Reading a binder's interface: a tutorial on a RelE/ParE family toxin

Near the end of this target lies a helix carrying a tyrosine, a broad aromatic ring with a polar tip, set among charged neighbours. A binder could pack on its ring, hydrogen-bond to its tip, or pair with the charges around it. The target is a type II toxin-antitoxin system RelE/ParE family toxin from Pseudomonadota; such toxins are normally held in check by a partner antitoxin protein. Every structure and every outcome below is a computer prediction, and nothing here has been measured in a laboratory.

Target sequence: MTDANPYKLRIPDELASFIRKLHPRIKKHVRYAFETILEDPYSGKALKDELEGLRTFRIKRYRVIYRINKKCSELEIVALGPRKNIYEDTFRIISK

Starting binder sequence: SKEEKLKRLRKRLKKYAKKGIFSKEVIEIVKELIIIMRQMEESPELDERNEEIFDEILKLIIYVRELRKKQQ

Here is the predicted structure of the unmutated complex.
Amino acid sequence: MTDANPYKLRIPDELASFIRKLHPRIKKHVRYAFETILEDPYSGKALKDELEGLRTFRIKRYRVIYRINKKCSELEIVALGPRKNIYEDTFRIISK
Amino acid sequence: SKEEKLKRLRKRLKKYAKKGIFSKEVIEIVKELIIIMRQMEESPELDERNEEIFDEILKLIIYVRELRKKQQ
Repeated sequence: MTDANPYKLRIPDELASFIRKLHPRIKKHVRYAFETILEDPYSGKALKDELEGLRTFRIKRYRVIYRINKKCSELEIVALGPRKNIYEDTFRIISK
Repeated sequence: SKEEKLKRLRKRLKKYAKKGIFSKEVIEIVKELIIIMRQMEESPELDERNEEIFDEILKLIIYVRELRKKQQ
């Protein structure tokens, strides 16, 4: 029998709120990225050193940073957006 | 120049990241990087020339987020 345990996305609440506010054209890019990494979790470029375990998937000026959780069959979305938005989100998170 | 400031901030952030230290200085570095990013976005050709530097800084920024999670 084939393994019927496909990956699912795990998106933090703050990031989900950010995605909801994106322009529809940009949401299309995000949806494509999510579908791509769900179909092939290893399609993103593996990060090294201090970031080992993370992967980055690039669509034009957008990045999706994610982690593969094999135990739970989940792809944890760590960060998303243009570089500027990721920097700004990070500042808000670490300043609290 | 802005490119030179960007390179210096990258080095400083990497130094703190290697130490595994999350501190007030890291927050200030990230703040300065955001200011430079906004200024360079007003000059799209500079952003394209610095694509690799920006991608490296992006990786460091993600690492800072991971350090923050460990200290919560």

The tyrosine is the target's Tyr87. Close by are the basic residues Arg58, Arg63, Arg83 and Lys84, and greasy ones such as Leu47, Leu54 and Ile94. The binder is a 72-residue bundle of three helices. The starting design is the first incumbent, and the model cannot dock it in a way worth trusting, so it has no reliable contacts to list. Each step changes the incumbent, and a change is kept only if the prediction improves.

What happens if Asp55, in the binder's third helix, loses its charge but keeps its shape: Asp55→Asn?

The change is expected to hurt, and Asp55 stays. Neither version docks reliably, so there are no contacts to compare. One plausible reason is that Asn gives up a negative charge that could suit a target rich in arginine.

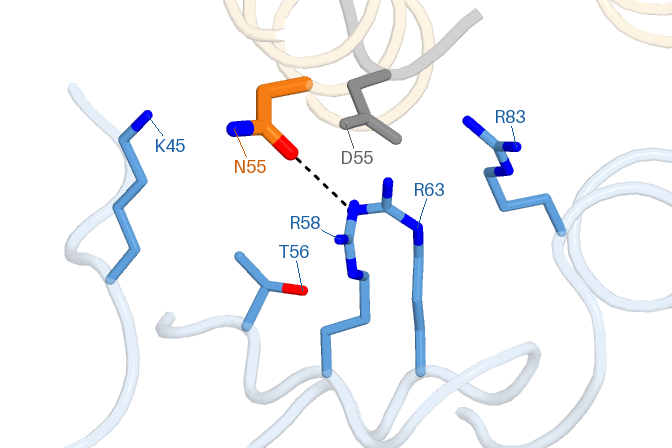
Asp55→Asn in close-up, with the old side chain gray, the new one orange, and the target's Lys45, Thr56, Arg58, Arg63 and Arg83 blue. Dashes in these pictures mark polar contacts in a single prediction; the text goes by what most predictions agree on, which may be fewer bonds.

Now take two places at once, the loop after the first helix and the third helix. How does Phe22→Tyr + Arg65→Glu fare?

It comes out behind in the prediction, and the incumbent is kept. One change adds a hydroxyl and the other reverses a charge, but without a dependable docked structure before or after, neither can be singled out.

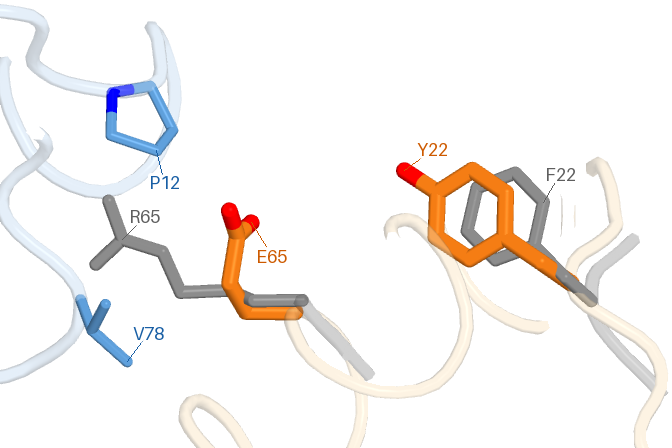
Phe22→Tyr and Arg65→Glu, with the target's Pro12 and Val78.

Consider two more residues of the third helix. Does Leu58→Ser + Tyr63→Trp do better, trading a greasy side chain for a small polar one and a ring for a larger ring?

The pair is predicted to bind more weakly, so neither change is carried forward. Ser58 offers much less nonpolar surface than Leu, which may count against it, but Trp63 changes at the same time and the model still settles on no clear contacts.

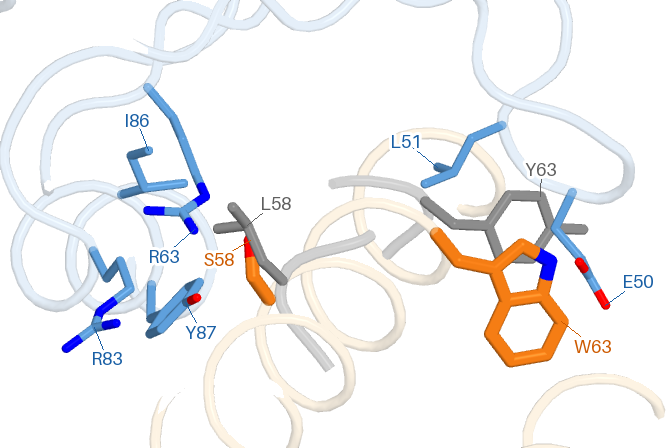
Leu58→Ser and Tyr63→Trp, with the target's Glu50, Leu51, Arg63, Arg83, Ile86 and Tyr87.

Suppose the second helix swaps one basic side chain for a smaller one while the third turns an acid into a base: Arg38→His + Glu51→Arg. Better or worse?

Worse: the two together are computed to be unfavorable, and the incumbent stands. Arg51 would bring positive charge towards a basic target, a likely drawback. With no trusted contacts and two changes, that remains a suspicion.

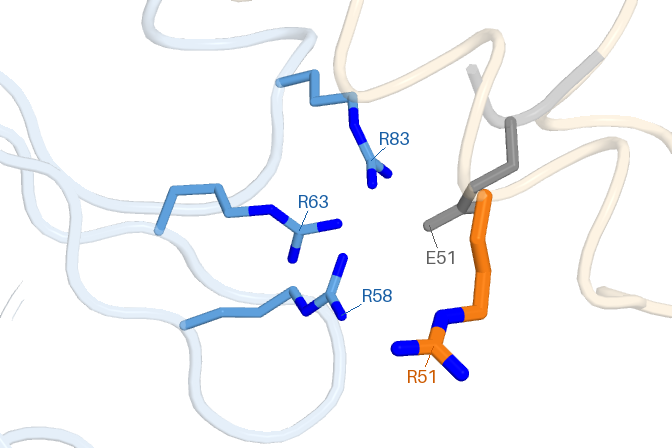
Glu51→Arg beside the target's Arg58, Arg63 and Arg83.

What if the loop before the third helix loses an acid while position 63 gains a base, as in Asp47→Ser + Tyr63→Arg?

The modelled interaction gets weaker, and both original residues remain. The docking is as uncertain as before, so the contacts cannot say whether Ser47, Arg63 or the combination is to blame.

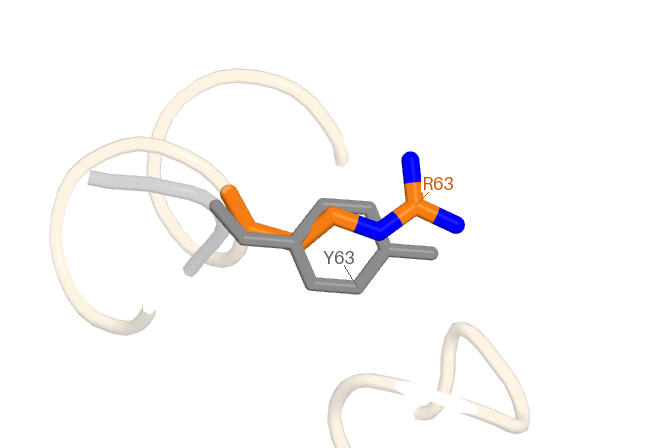
Tyr63→Arg, with no target residue close enough to be drawn.

Asp55 can also keep its charge and grow longer. Combined with a new ring in the second helix, what does Arg38→Tyr + Asp55→Glu do?

This step also falls behind in the prediction, and nothing is kept. Glu55 preserves the negative charge, so charge at that position cannot explain the result. Tyr38 removes a positive one, and no reliable contacts show which change matters.

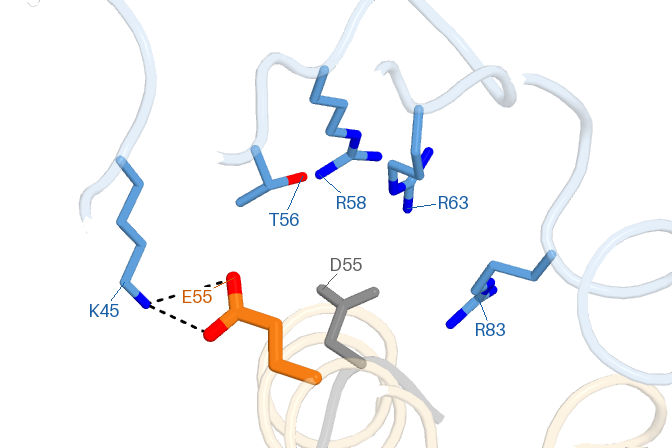
Asp55→Glu, with the target's Lys45, Thr56, Arg58, Arg63 and Arg83.

Would reshaping the greasy face of the third helix, without making it polar, matter? Try Leu58→Phe + Ile61→Leu.

Hardly at all: the prediction comes out level with the incumbent, which stays as it was. All four side chains are nonpolar, which may be why so little shifts, though the docking remains unsettled.

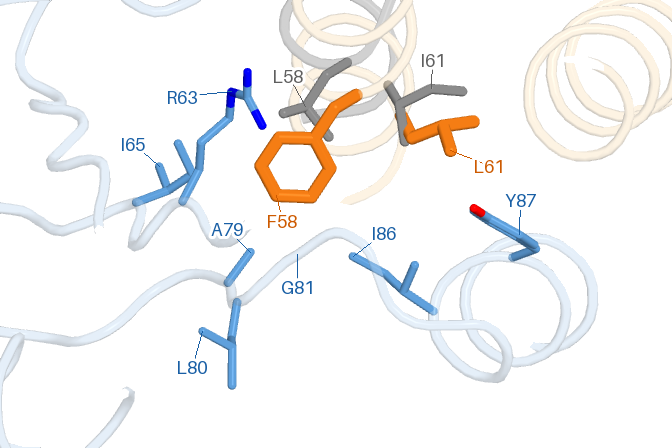
Leu58→Phe and Ile61→Leu, with the target's Arg63, Ile65, Ala79, Leu80, Gly81, Ile86 and Tyr87.

Keep position 58 nonpolar but more flexible, and give position 65 a ring instead of a charge. Is Leu58→Met + Arg65→Tyr an improvement?

No, the pair is expected to hurt, and Leu58 and Arg65 remain. Tyr lacks the positive charge of Arg, which may matter, yet Met58 came along too and no trustworthy contacts separate them.

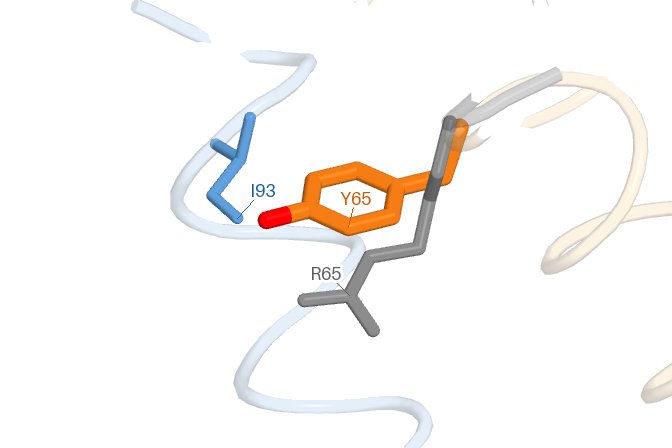
Arg65→Tyr beside the target's Ile93.

At the end of the first helix and near the end of the second, two charges can be removed together. What becomes of Lys18→Ala + Glu41→Met?

The double change is predicted to bind more weakly, so the incumbent keeps both charges. The target has many charged residues that could pair with them, a possible reason, but the model shows no firm contacts for either.

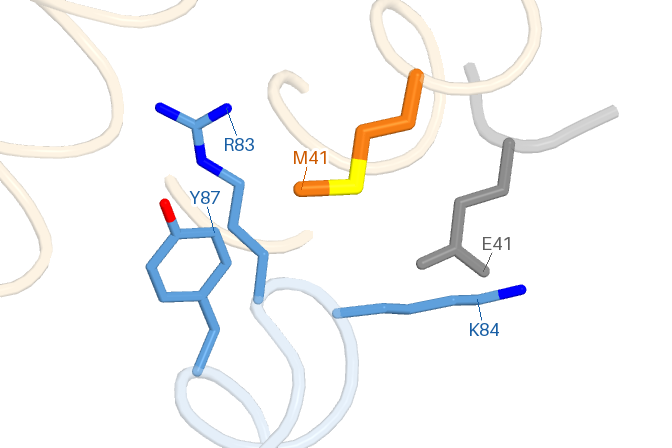
Glu41→Met, with the target's Arg83, Lys84 and Tyr87.

Now position 41 alone: what does Glu41→Pro do in a helix?

It comes out behind, and Glu41 stays. Proline fits poorly inside helices and also removes the charge, so either effect could contribute. The docked structure is no more certain than it was.

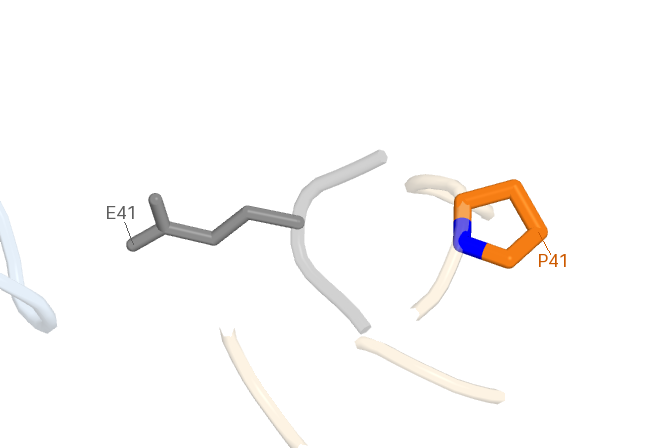
Glu41→Pro, with no target residue close enough to be drawn.

Could a large ring in the loop help, together with a subtle reshaping of the third helix? The step is Asp47→Trp + Ile62→Leu.

It is computed to be unfavorable, and neither change survives. Trp47 is bulky and uncharged where Asp was small and acidic, the more drastic of the two swaps. Still, no dependable contacts tie the loss to it.

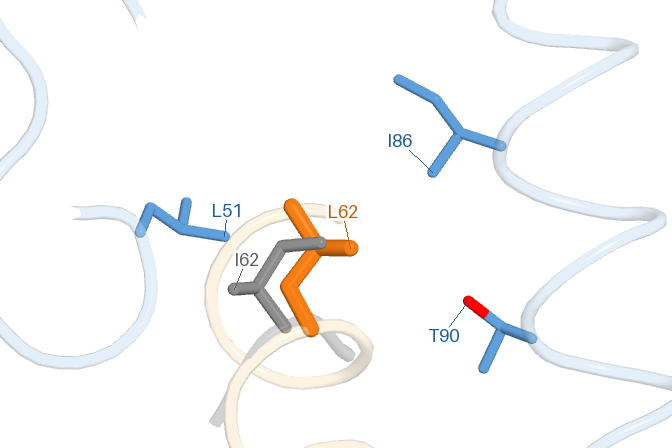
Ile62→Leu, with the target's Leu51, Ile86 and Thr90.

What about adjusting charge along the third helix with Lys59→His + Glu66→Lys?

The prediction barely moves, so the incumbent remains in place. One change weakens a positive charge and the other reverses a negative one. They might offset each other, but the unsettled docking cannot show it.

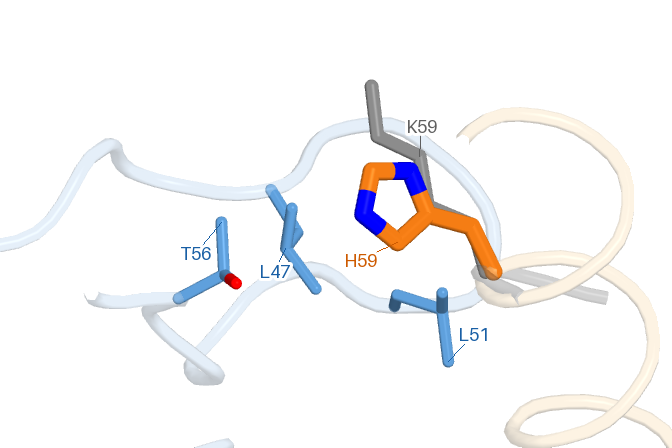
Lys59→His, with the target's Leu47, Leu51 and Thr56.

Position 65 can also be tested by itself with the largest ring available. Does Arg65→Trp help?

It does not: the modelled interaction gets weaker, and Arg65 is retained. This time no partner shares the blame. Trp gives up the positive charge and much of the hydrogen-bonding ability of Arg, a reasonable suspect, although there are still no reliable contacts to check.

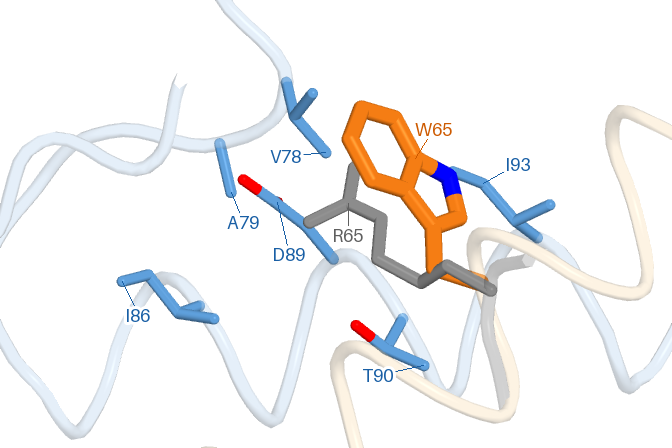
Arg65→Trp, with the target's Val78, Ala79, Ile86, Asp89, Thr90 and Ile93.

Next, a greasy side chain replaces a charged one in the first helix, while Trp returns at position 63 with a new companion. What does Lys14→Leu + Tyr63→Trp do?

It is predicted to bind far more tightly, and both changes enter the incumbent. The binder now docks with contacts that can be read: Leu14 just grazes the target's Leu51, while Trp63 lies against Leu51 and Glu52. Added nonpolar surface near Leu51 is a plausible reason. The same Trp63 fell behind alongside Ser58, so the gain belongs to this pair, not to Trp63 alone.

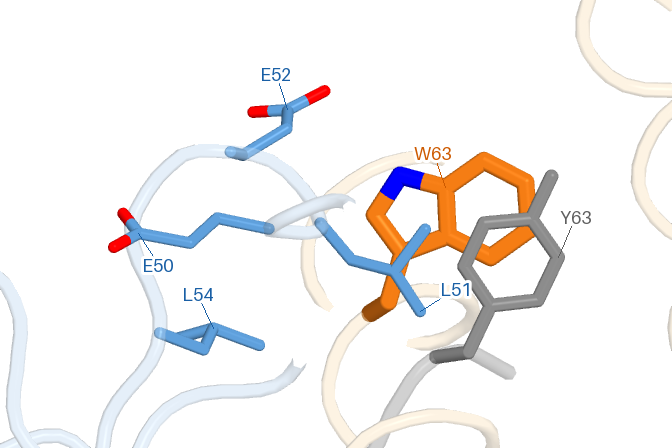
Tyr63→Trp, with the target's Glu50, Leu51, Glu52 and Leu54.

With position 63 now touching the target, what happens when its ring gives way to a long, positively charged chain: Trp63→Arg?

The change comes out ahead, and Arg63 is carried forward. Trp63 touched Leu51 and Glu52; Arg63 keeps only the contact with Glu52. An opposite charge beside that acid may help, although the model shows packing there and no salt bridge. Elsewhere Leu14 reaches Asp49, Lys18 reaches Leu51, and Glu41 hydrogen-bonds to Tyr87. In exchange, Arg38 and Ile61 leave Tyr87, and Ile62 leaves Ile86.

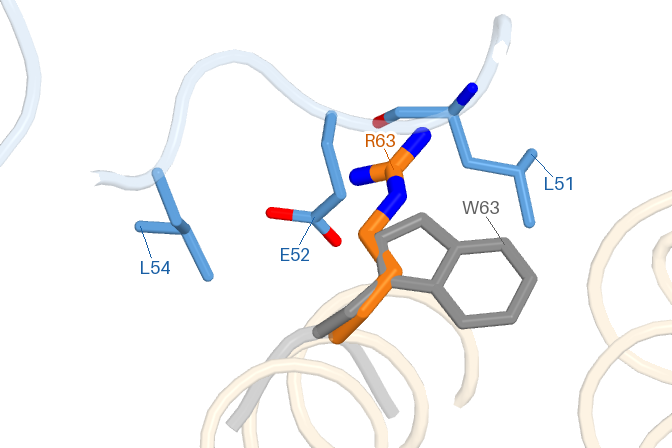
Trp63→Arg, with the target's Leu51, Glu52 and Leu54.

Now look at Lys59. It hydrogen-bonds to the backbone of the target's Lys45 and to Thr56, and lies against Leu47, Leu54 and Arg55. Its neighbour Ile61 touches only Thr90. What does Lys59→Ile + Ile61→Met do?

The pair is expected to help, and both changes are kept. Ile59 loses the hydrogen bonds but still packs against Leu47 and Leu54, where a nonpolar side chain plausibly suits nonpolar neighbours. Met61 holds Thr90 and adds Tyr87. Ile27 gains Ile94, while Leu14 loses Asp49, Val30 loses Phe91, and Glu41 no longer packs against Tyr87. The two changes cannot be credited separately.

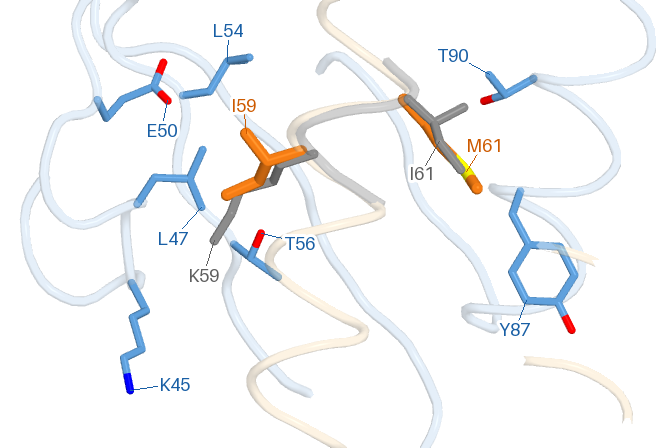
Lys59→Ile and Ile61→Met, with the target's Lys45, Leu47, Glu50, Leu54, Thr56, Tyr87 and Thr90.

Both residues in the next step shrink. Glu56 rests on the target's Leu47, and Ile62 covers Leu54, Ile65 and Val78. Is Glu56→Asp + Ile62→Ala a gain?

Yes, the modelled interaction gets stronger, and both changes join the incumbent. Asp56 still touches Leu47 and now forms a salt bridge with Lys45, a likely contribution. Ala62 keeps only Ile65, so its own effect is unclear. Arg65 gains a hydrogen bond to the backbone of Ile86, and Glu41 again packs on Tyr87. On the debit side, Asp55 loses its salt bridge with Arg83 and its packing on Arg63, and Arg38 comes near the like-charged Lys84.

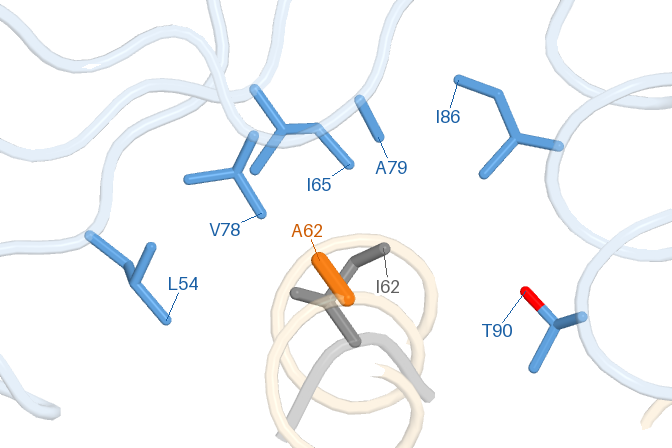
Ile62→Ala, with the target's Leu54, Ile65, Val78, Ala79, Ile86 and Thr90.

Finally, consider bringing rings to two nonpolar positions. Met37 packs on the target's Tyr87; Ile59 packs on Ala46, Leu47, Leu54, Arg55 and Thr56. What does Met37→Trp + Ile59→Tyr do?

The step is computed to be strongly unfavorable, and Met37 and Ile59 stay. Trp37 keeps Tyr87 and adds Lys84. Tyr59 holds Leu47 and Leu54 and gains Leu51, but gives up Ala46, Arg55 and Thr56. Ile27 and Val30 both reach Phe91. Meanwhile Glu41 loses its salt bridge with Arg83 and all contact with Tyr87, which may account for part of the large drop. Which ring is responsible remains open.

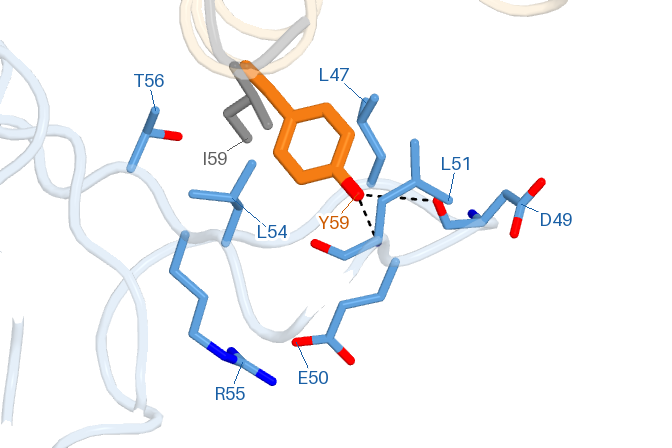
Ile59→Tyr, with the target's Leu47, Asp49, Glu50, Leu51, Leu54, Arg55 and Thr56.

The best design overall is therefore the incumbent from before that last step. It carries Leu14, Asp56, Ile59, Met61, Ala62 and Arg63, and is predicted to bind far more tightly than the start.

Final binder sequence: SKEEKLKRLRKRLLKYAKKGIFSKEVIEIVKELIIIMRQMEESPELDERNEEIFDDILILMARVRELRKKQQ

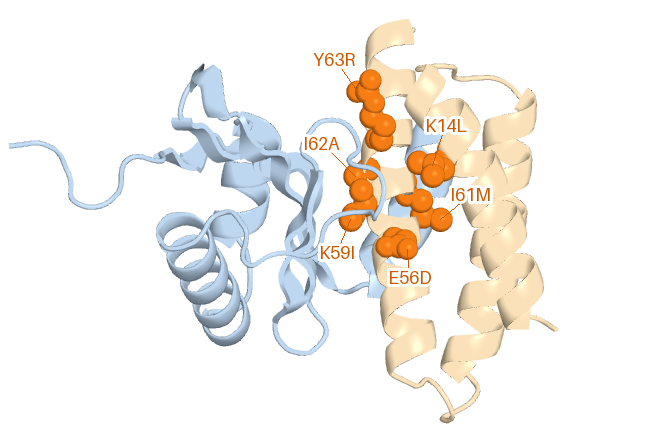
The whole final complex, with the target pale blue, the binder pale orange, and the side chains that differ from the start shown as orange spheres.

What does this target want from a binder? The predictions favor a third helix that does most of the work, supported by the second. Its acids face the target's bases: Glu48 pairs with Arg58, Glu51 with Arg63 and Arg83, Asp55 with Arg58 and Arg63, and Asp56 with Lys45. Removing the charge at 55 is unfavorable by itself; lengthening that residue or reversing the charge at 51 also falls behind, though only in company.

Between the acids, nonpolar side chains are favored. Leu58 meets Ile86 and Tyr87, Ile59 meets Leu47 and Leu54, and Met61 meets Tyr87. In the second helix, Ile34 and Met37 cover Tyr87, while Ile27 and Val30 meet Ile94. More bulk is not automatically better, as the paired rings at 37 and 59 suggest.

Some positions call for a particular polar side chain. Arg65 hydrogen-bonds to Thr90 and the backbone of Ile86, and all three replacements fall behind, Trp without any partner. Glu41 bridges to Arg83 and hydrogen-bonds to Tyr87, so proline or a loss of charge there is best avoided. At 63, Arg is favored over Trp once the binder docks clearly, but Arg fell behind earlier beside Ser47, so context matters. Small Ala62 is accepted alongside Asp56, and its separate value is untested. Whether this binder truly holds the toxin is a question only an experiment can answer.